# Interface review of a minibinder against a response regulator domain

The surface covered by this binder lay mostly along one helix of a response regulatory domain-containing protein from Alphaproteobacteria. That helix was hydrophobic at one end and acidic toward the other, and neighboring loops completed the site.

Target sequence: MTSSQSSVPELYQHVLVVEDDPIIALGLEDTITELGIGDIRVAANVATALAMIEERAPQFALLDVGLVREKSFAIAERLATLGIPFAFSTGYGADRVPAAFADRPRLPKPCPTDALEAVLRRRDELPPQPPS

Starting design, a helical minibinder of 75 residues: SKDERELDRLFKIMKAQIKERARRGDSKLIFAVQLYNKLYKKFKRHKKAGNKRKLSKTLNVIRRLKAILKRLLAQ

Modelled complex:
């Protein structure tokens, strides 16, 4: 029994963060944990991220564009094949993603907590992020 | 408390070092100052609320940030 009409959409419970800057990664992990999401994995490189996905698929992934671009977006392609929703984390002026992923949400660095929470809610699998 | 005094000491030392490097144009360390301020506020909030589990988790994150910054500042 749920009170779905009176409650906010549920959050994903298993999240993968792909980010090689340890300060940014720690901040993301802290925010996601505070939202109540206890199953968070952080991958600092593409090979580790792909291994984690194959070992146990996440429900959602946040992908640092600068890192995942180095391998021709292999992580994003794999997630899309598996039907796993994901968003990109972008830096200053570097926002070149393939047309196939142009409709995925893009979050700035540093990522506002409310923007991160919005993409982590399962109810809106494909909608674009509101502008921050 | 002993944890609060240790946290205050670490905060002052780390914030000064982080701000100095950020002032020299290392923009990623600005994120570190912002994160540390957030964690300190969270620590105080959970201590006031008596939430021992969340307090312990917050302290662990602060210790992890300290370790990262110690490594970066030694370079």
């Amino acid at each position: 029994m749920t009170s779905s009409q009176s409650s906010v959409p549920e959050l994903y419970q298993h999240v993968l963060v792909v980010e090689d800057d340890p300060i940014i990664a720690l901040g993301l992990e802290d925010t996601i944990t505070e939202l109540g999401i206890g199953d968070i994995r952080v991958a600092a490189n593409v090979a580790t991220a792909l291994a984690m996905i194959e070992e146990r698929a996440p429900q959602f992934a946040l992908l640092d564009v600068g890192l995942v671009r180095e391998k021709s977006f292999a992580i994003a392609e794999r997630l899309a094949t598996l039907g796993i929703p994901f968003a990109f984390s972008t830096g200053y002026g570097a926002d070149r993603v393939p047309a196939a992923f142009a409709d995925r949400p893009r979050l700035p660095k540093p990522c506002p907590t409310d923007a991160l929470e919005a993409v982590l809610r399962r109810r809106d699998e494909l909608p674009p992020q509101p502008p921050s | 408390s002993k944890d609060e005094r240790e946290l205050d000491r670490l905060f002052k030392i780390m914030k000064a070092q982080i701000k100095e490097r950020a002032r020299r144009g290392d923009s990623k360390l600005i994120f570190a100052v912002q994160l540390y301020n957030k964690l300190y506020k969270k620590f105080k909030r959970h201590k006031k609320a008596g939430n021992k589990r969340k307090l312990s988790k917050t302290l662990n994150v602060i210790r992890r940030l300290k370790a990262i910054l110690k490594r970066l500042l030694a370079q």

All structures and outcomes described here were computed, and no binding measurement backs them.

At the start, binder A32 and L35 in helix 2, with V61, L65, I68 and L72 in helix 3, covered the hydrophobic patch around target P22, I23 and L26. Binder F31 lay against target I24 and K109. Binder K38, K42 and R45 formed salt bridges along the acidic stretch of target D30 and E34, while binder R64 paired with target E29 and binder K28 with target D21. Each mutant was built on the working design, meaning the best so far, and compared with it.

## The hydrophobic patch and its border

I68Y was predicted to destabilize the complex. The isoleucine in helix 3 had rested on target P22 and L26, and tyrosine kept both contacts while also reaching target I23. The wider coverage did not pay, perhaps because a large ring with a polar tip fitted this patch less well than an aliphatic side chain.

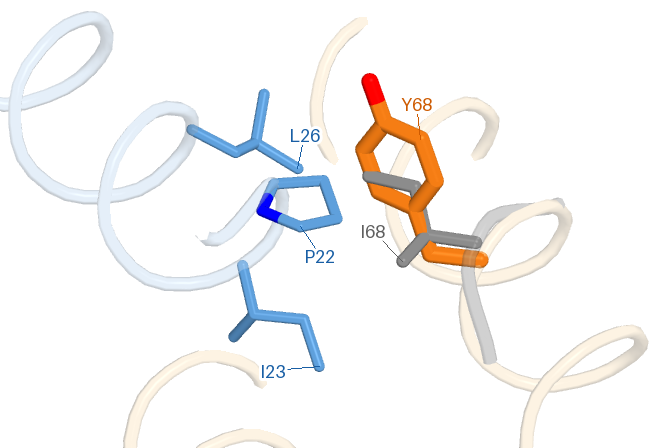
I68Y is shown beside target P22, I23 and L26, with the old side chain in gray, the new one in orange and target residues in blue. The close-ups each come from a single predicted structure, whose polar contacts are dashed; the text follows the consensus of the predictions, so the two can differ.

The L39A mutant was far less likely to bind, by the model. This helix 2 leucine had only grazed target D30, yet with alanine the binder could not be placed with confidence. So slight a contact does not explain the loss; the leucine may have supported the binder's own helical packing.

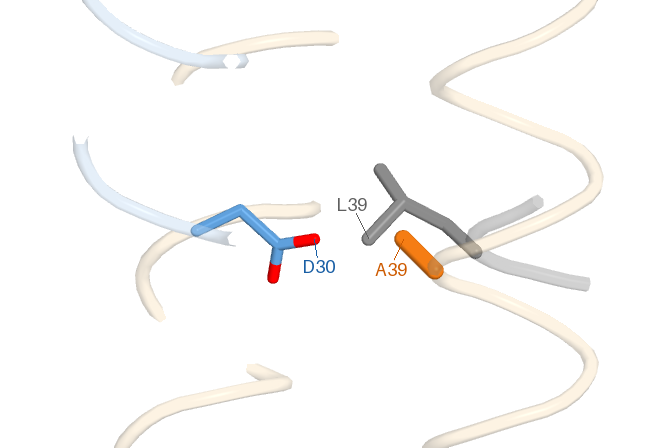
L39A is shown near target D30.

## The acidic stretch and neighboring contacts

K42R brought a predicted gain and entered the working design. Both lysine and arginine at this helix 2 position formed salt bridges with target D30 and E34 and lay against the latter. Since the partners stayed the same, the benefit may have come from geometry: arginine's broad guanidinium group offers more ways to hydrogen-bond with neighboring carboxylates.

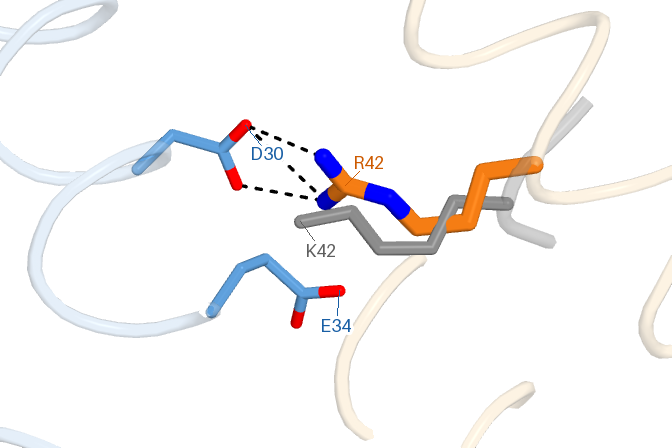
K42R is shown with target D30 and E34.

F31T+R42H was expected to be a much weaker binder. Threonine gave up the phenylalanine's contacts with target I24, K109 and P110 and only brushed target I23. Histidine still lay against target E34, but offered a hydrogen bond to target D30 in place of the salt bridges. Other contacts shifted too: binder K28 and K38 lost their salt bridges, while binder R45 gained one with target E34. Either replacement could have driven the loss.

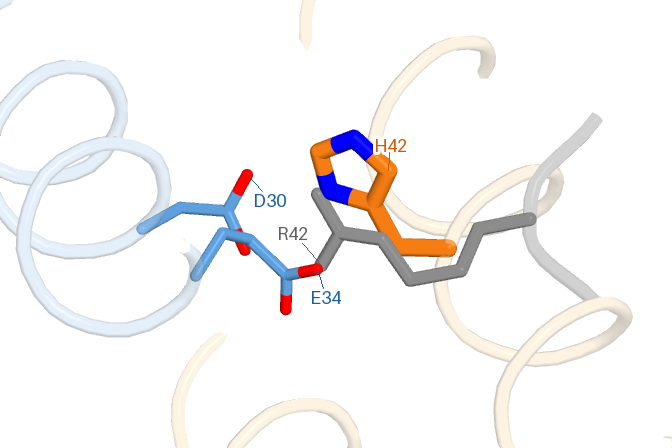
R42H, from F31T+R42H, is shown with target D30 and E34.

With Q34V+K38R, predicted binding stayed about the same, and neither replacement was kept. In helix 2, valine lost the glutamine's contact with target P110. Arginine preserved the lysine's salt bridge to target D30 and hydrogen bond to target T31, and added a hydrogen bond to the backbone of target G27. Binder K28 also let go of target D21. These changes may have offset one another, or each may have mattered little.

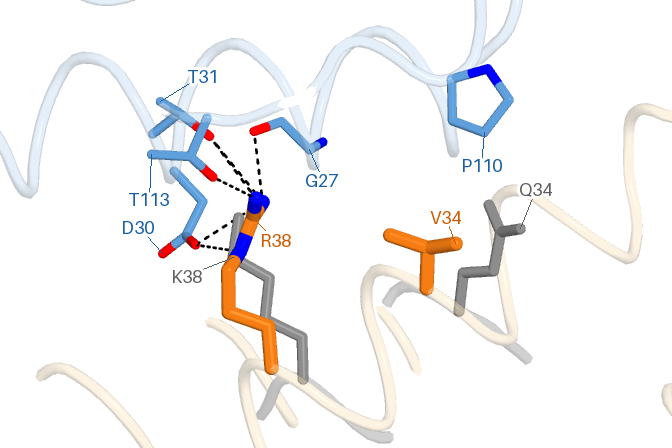
Q34V+K38R is shown among target G27, D30, T31 and P110.

A large predicted loss followed R64Y. The helix 3 arginine had leaned on target L26 and paired with target E29, whereas tyrosine retained only the leucine contact. The missing charge and the awkward fit of a rigid ring were both possible causes, which this mutant alone could not separate.

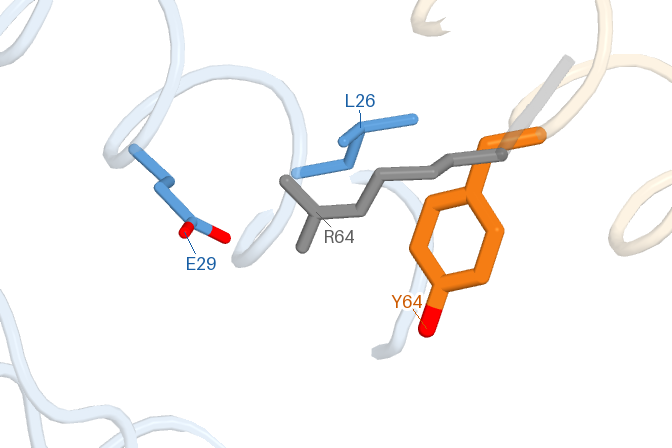
R64Y is shown with target L26 and E29.

## The side facing the target's loops

F31Y+Q34L was predicted to be tolerated, without an advantage, and was set aside. Tyrosine covered target I24, K109 and P110 as phenylalanine had, and leucine took over the glutamine's contact with target P110. The surface apparently accepted either aromatic ring.

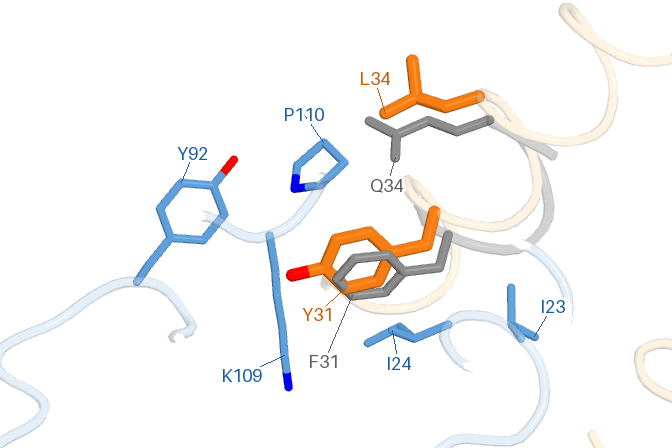
F31Y+Q34L is shown with target I23, I24, Y92, K109 and P110.

Q34L+I62V was predicted to stabilize the complex, and both replacements joined K42R in the working design. Leucine again met target P110, a reasonable nonpolar partner for a proline ring. Binder position 62, in helix 3, made no lasting target contact with either side chain, so any effect there was probably indirect. Neither replacement was tested alone, and Q34L had just appeared in a neutral pair, so the gain could not be assigned to the visible contact.

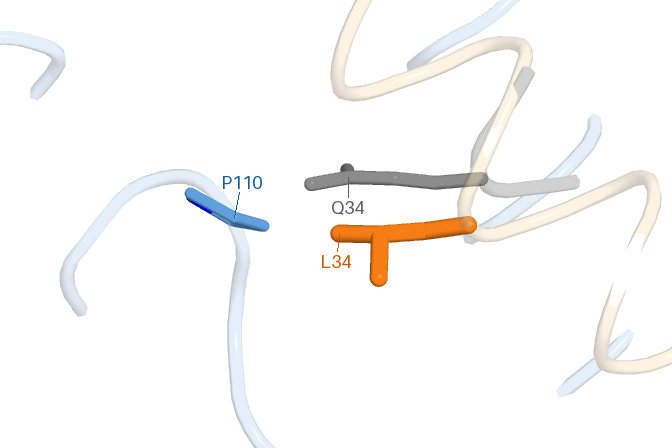
Q34L, from Q34L+I62V, is shown against target P110.

The charge reversal K28E left the design about as likely to bind, by the model, and lysine was retained. This binder loop residue lost its salt bridge with target D21, and glutamate found no steady partner. The pair seemed dispensable, as exposed salt bridges often are when water competes for both charges.

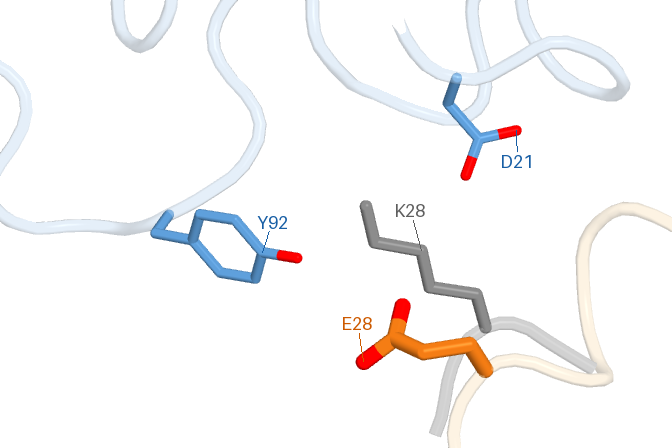
K28E is shown near target D21 and Y92.

F31Y on its own made no appreciable difference to predicted binding and was not adopted. Either ring sat against target I24, K109 and P110. This agreed with the earlier paired mutant and suggested that the added hydroxyl neither found a useful partner nor got in the way.

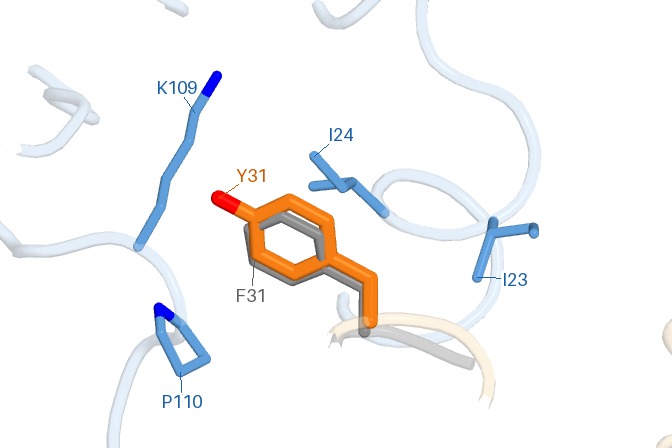
F31Y is shown with target I23, I24, K109 and P110.

## Along the target helix

V62A+I68L was predicted to be neutral, leaving the working design as it was. Alanine, like valine, had no steady contact with the target. Leucine covered target P22, I23 and L26, as isoleucine did by this stage, and binder L35 picked up a contact with target D30. Set beside I68Y, this suggested that binder position 68 suited a medium-sized aliphatic side chain, with some freedom in its branching.

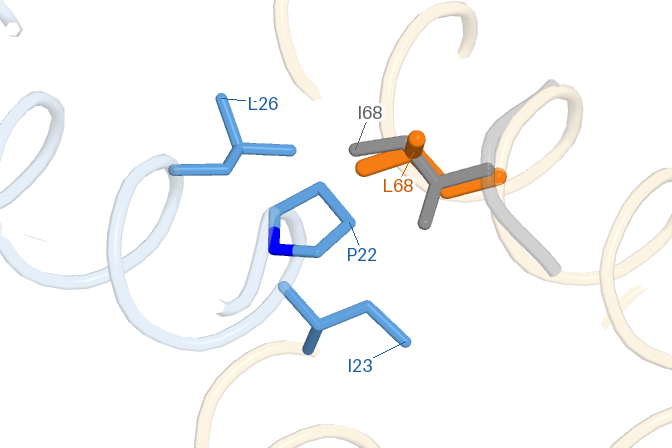
I68L, from V62A+I68L, is shown over target P22, I23 and L26.

R64I was also predicted to be tolerated, with no gain to carry forward. Isoleucine lost the salt bridge to target E29 but stayed against target L26, which binder L65 now contacted as well. Because tyrosine had removed the same bridge at a far greater cost, shape seemed to matter more than charge here, although the two mutants came from different working designs.

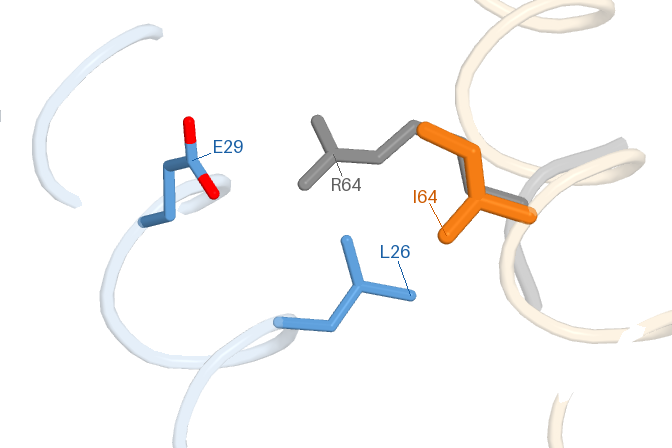
R64I is shown with target L26 and E29.

R42Y was predicted to be severely damaging. Where arginine had formed salt bridges with target D30 and E34, tyrosine made only glancing contact with them. A neutral ring, even one bearing a hydroxyl, appeared to be a poor substitute for a positive charge between these acids.

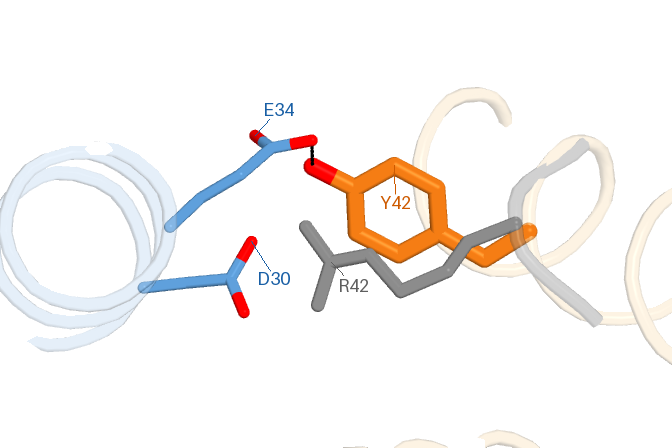
R42Y is shown with target D30 and E34.

## The rim and the contacts within it

The R21G mutant was expected to bind about as well as the working design and was not kept. The helix 1 arginine had only skimmed target I23, and glycine had no persistent contact. Removing the side chain therefore took little from the interface.

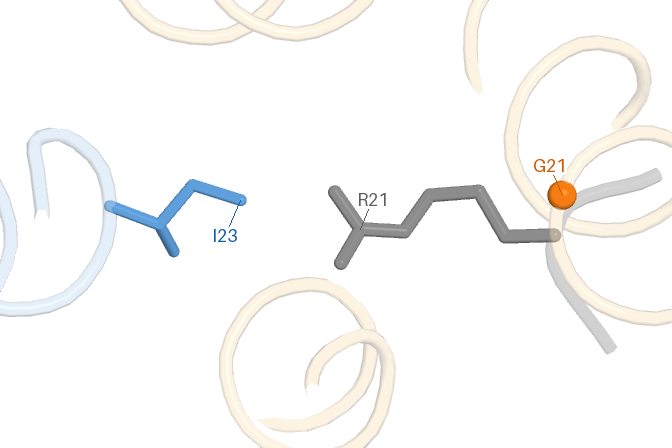
R21G is shown near target I23.

R21M+V61I gave neither a predicted gain nor a loss and was left behind. Methionine remained at the fringe of target I23. In helix 3, isoleucine kept the valine's contact with target L26 but lost that with target D30. Binder A32, I68 and L72 came away from target I23 as binder L69 moved onto it, and binder K28 settled against target D21. The patch seemed to allow more than one packing arrangement.

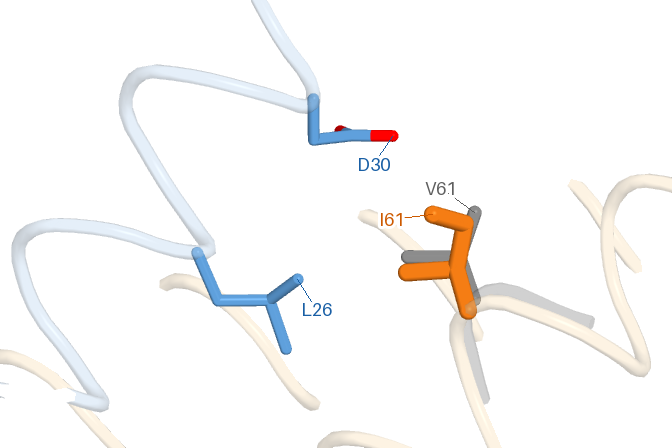
V61I, from R21M+V61I, is shown with target L26 and D30.

L39H+R71L made binding far less likely, by the model. Binder L39 had only lightly touched target D30, as had binder R71, in helix 3, target P22. The mutant yielded no reliable arrangement of the complex, so contacts could not explain the result. Its resemblance to L39A was consistent with a structural role for the leucine, though R71L may have contributed.

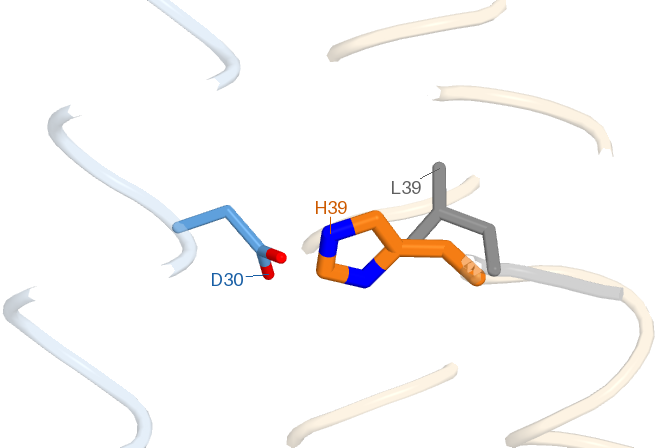
L39H, from L39H+R71L, is shown near target D30, with the mutant laid onto the earlier design's pose.

R21Y left predicted binding essentially unchanged, and arginine stayed. Tyrosine, like arginine, hardly reached target I23. With glycine, methionine and an aromatic ring all accommodated, this rim position appeared to place few demands on its side chain.

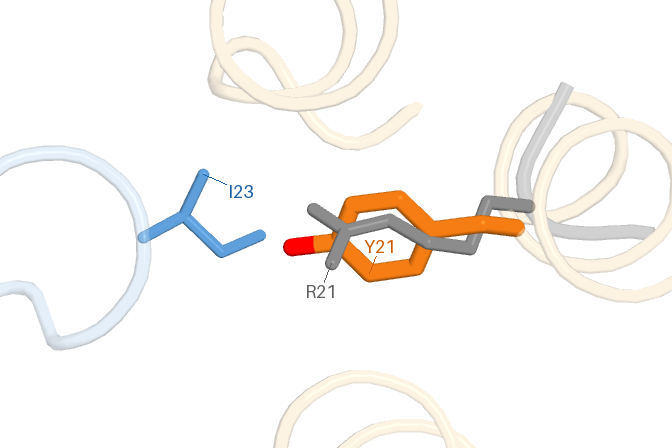
R21Y is shown near target I23.

The R42F mutant was expected to be a far weaker binder. Phenylalanine still lay against target E34 but could not form the arginine's salt bridges, and a new bridge from binder K38 to target E34 did not make up for the change. As with tyrosine, the likely fault was an uncharged ring at a site that favored a cation.

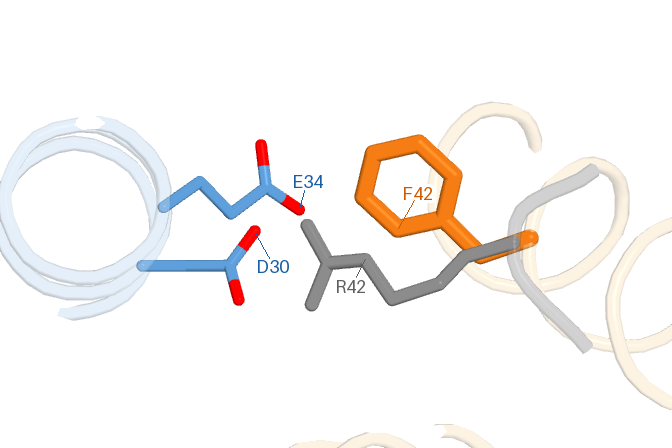
R42F is shown with target D30 and E34.

F31L+L65Q produced a large predicted loss. Binder F31 had covered target I24, K109 and P110, while binder L65, in helix 3, by then had only a marginal contact with target L26. The mutant could not be confidently positioned on the target. Removing the ring may have weakened the interface, or a polar glutamine may have disturbed packing between the binder's helices; the two effects were not separated.

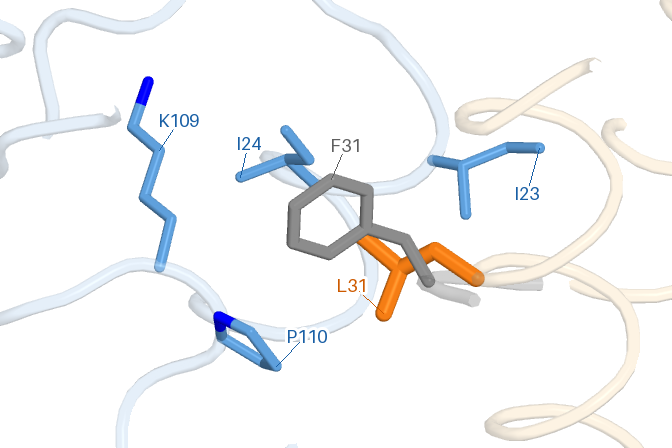
F31L, from F31L+L65Q, is shown with target I23, I24, K109 and P110, with the mutant laid onto the earlier design's pose.

## The whole interface

The best design carried K42R+Q34L+I62V. It was expected to be a much stronger binder than the start, and its interface was predicted with confidence.

Final sequence: SKDERELDRLFKIMKAQIKERARRGDSKLIFAVLLYNKLYKRFKRHKKAGNKRKLSKTLNVVRRLKAILKRLLAQ

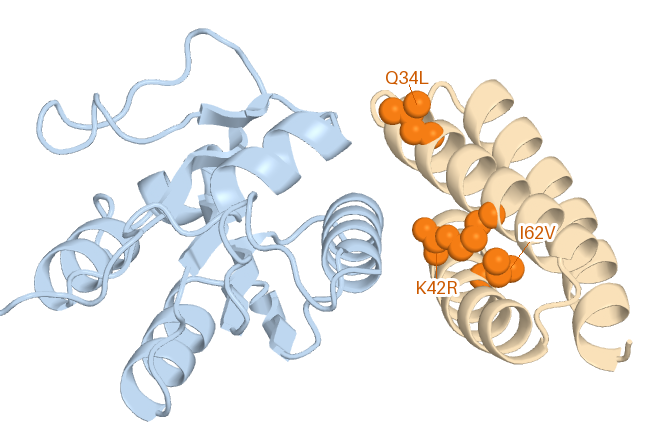
The final complex is shown with the target in pale blue, the binder in pale orange and the side chains that differ from the start as orange spheres.

The predictions favored positive charge opposite target D30 and E34, above all arginine at binder position 42, accompanied by lysine or arginine at 38 facing target D30 and T31. They favored a nonpolar cover for target P22, I23 and L26, supplied by binder A32, L35, V61, I68 and L72, with leucine also accepted at 68. Phenylalanine or tyrosine suited binder position 31, against target I24, K109 and P110. Binder L34 and V62 were favored as a pair, while binder positions 21 and 28 were permissive and 64 accepted arginine or isoleucine.

The predictions argued against uncharged rings at binder position 42, tyrosine at 64 or 68, and trimming binder L39 to alanine, however small its contact looked. Replacing binder F31 with a nonaromatic residue or making binder L65 polar also appeared risky, although that evidence came only from paired replacements.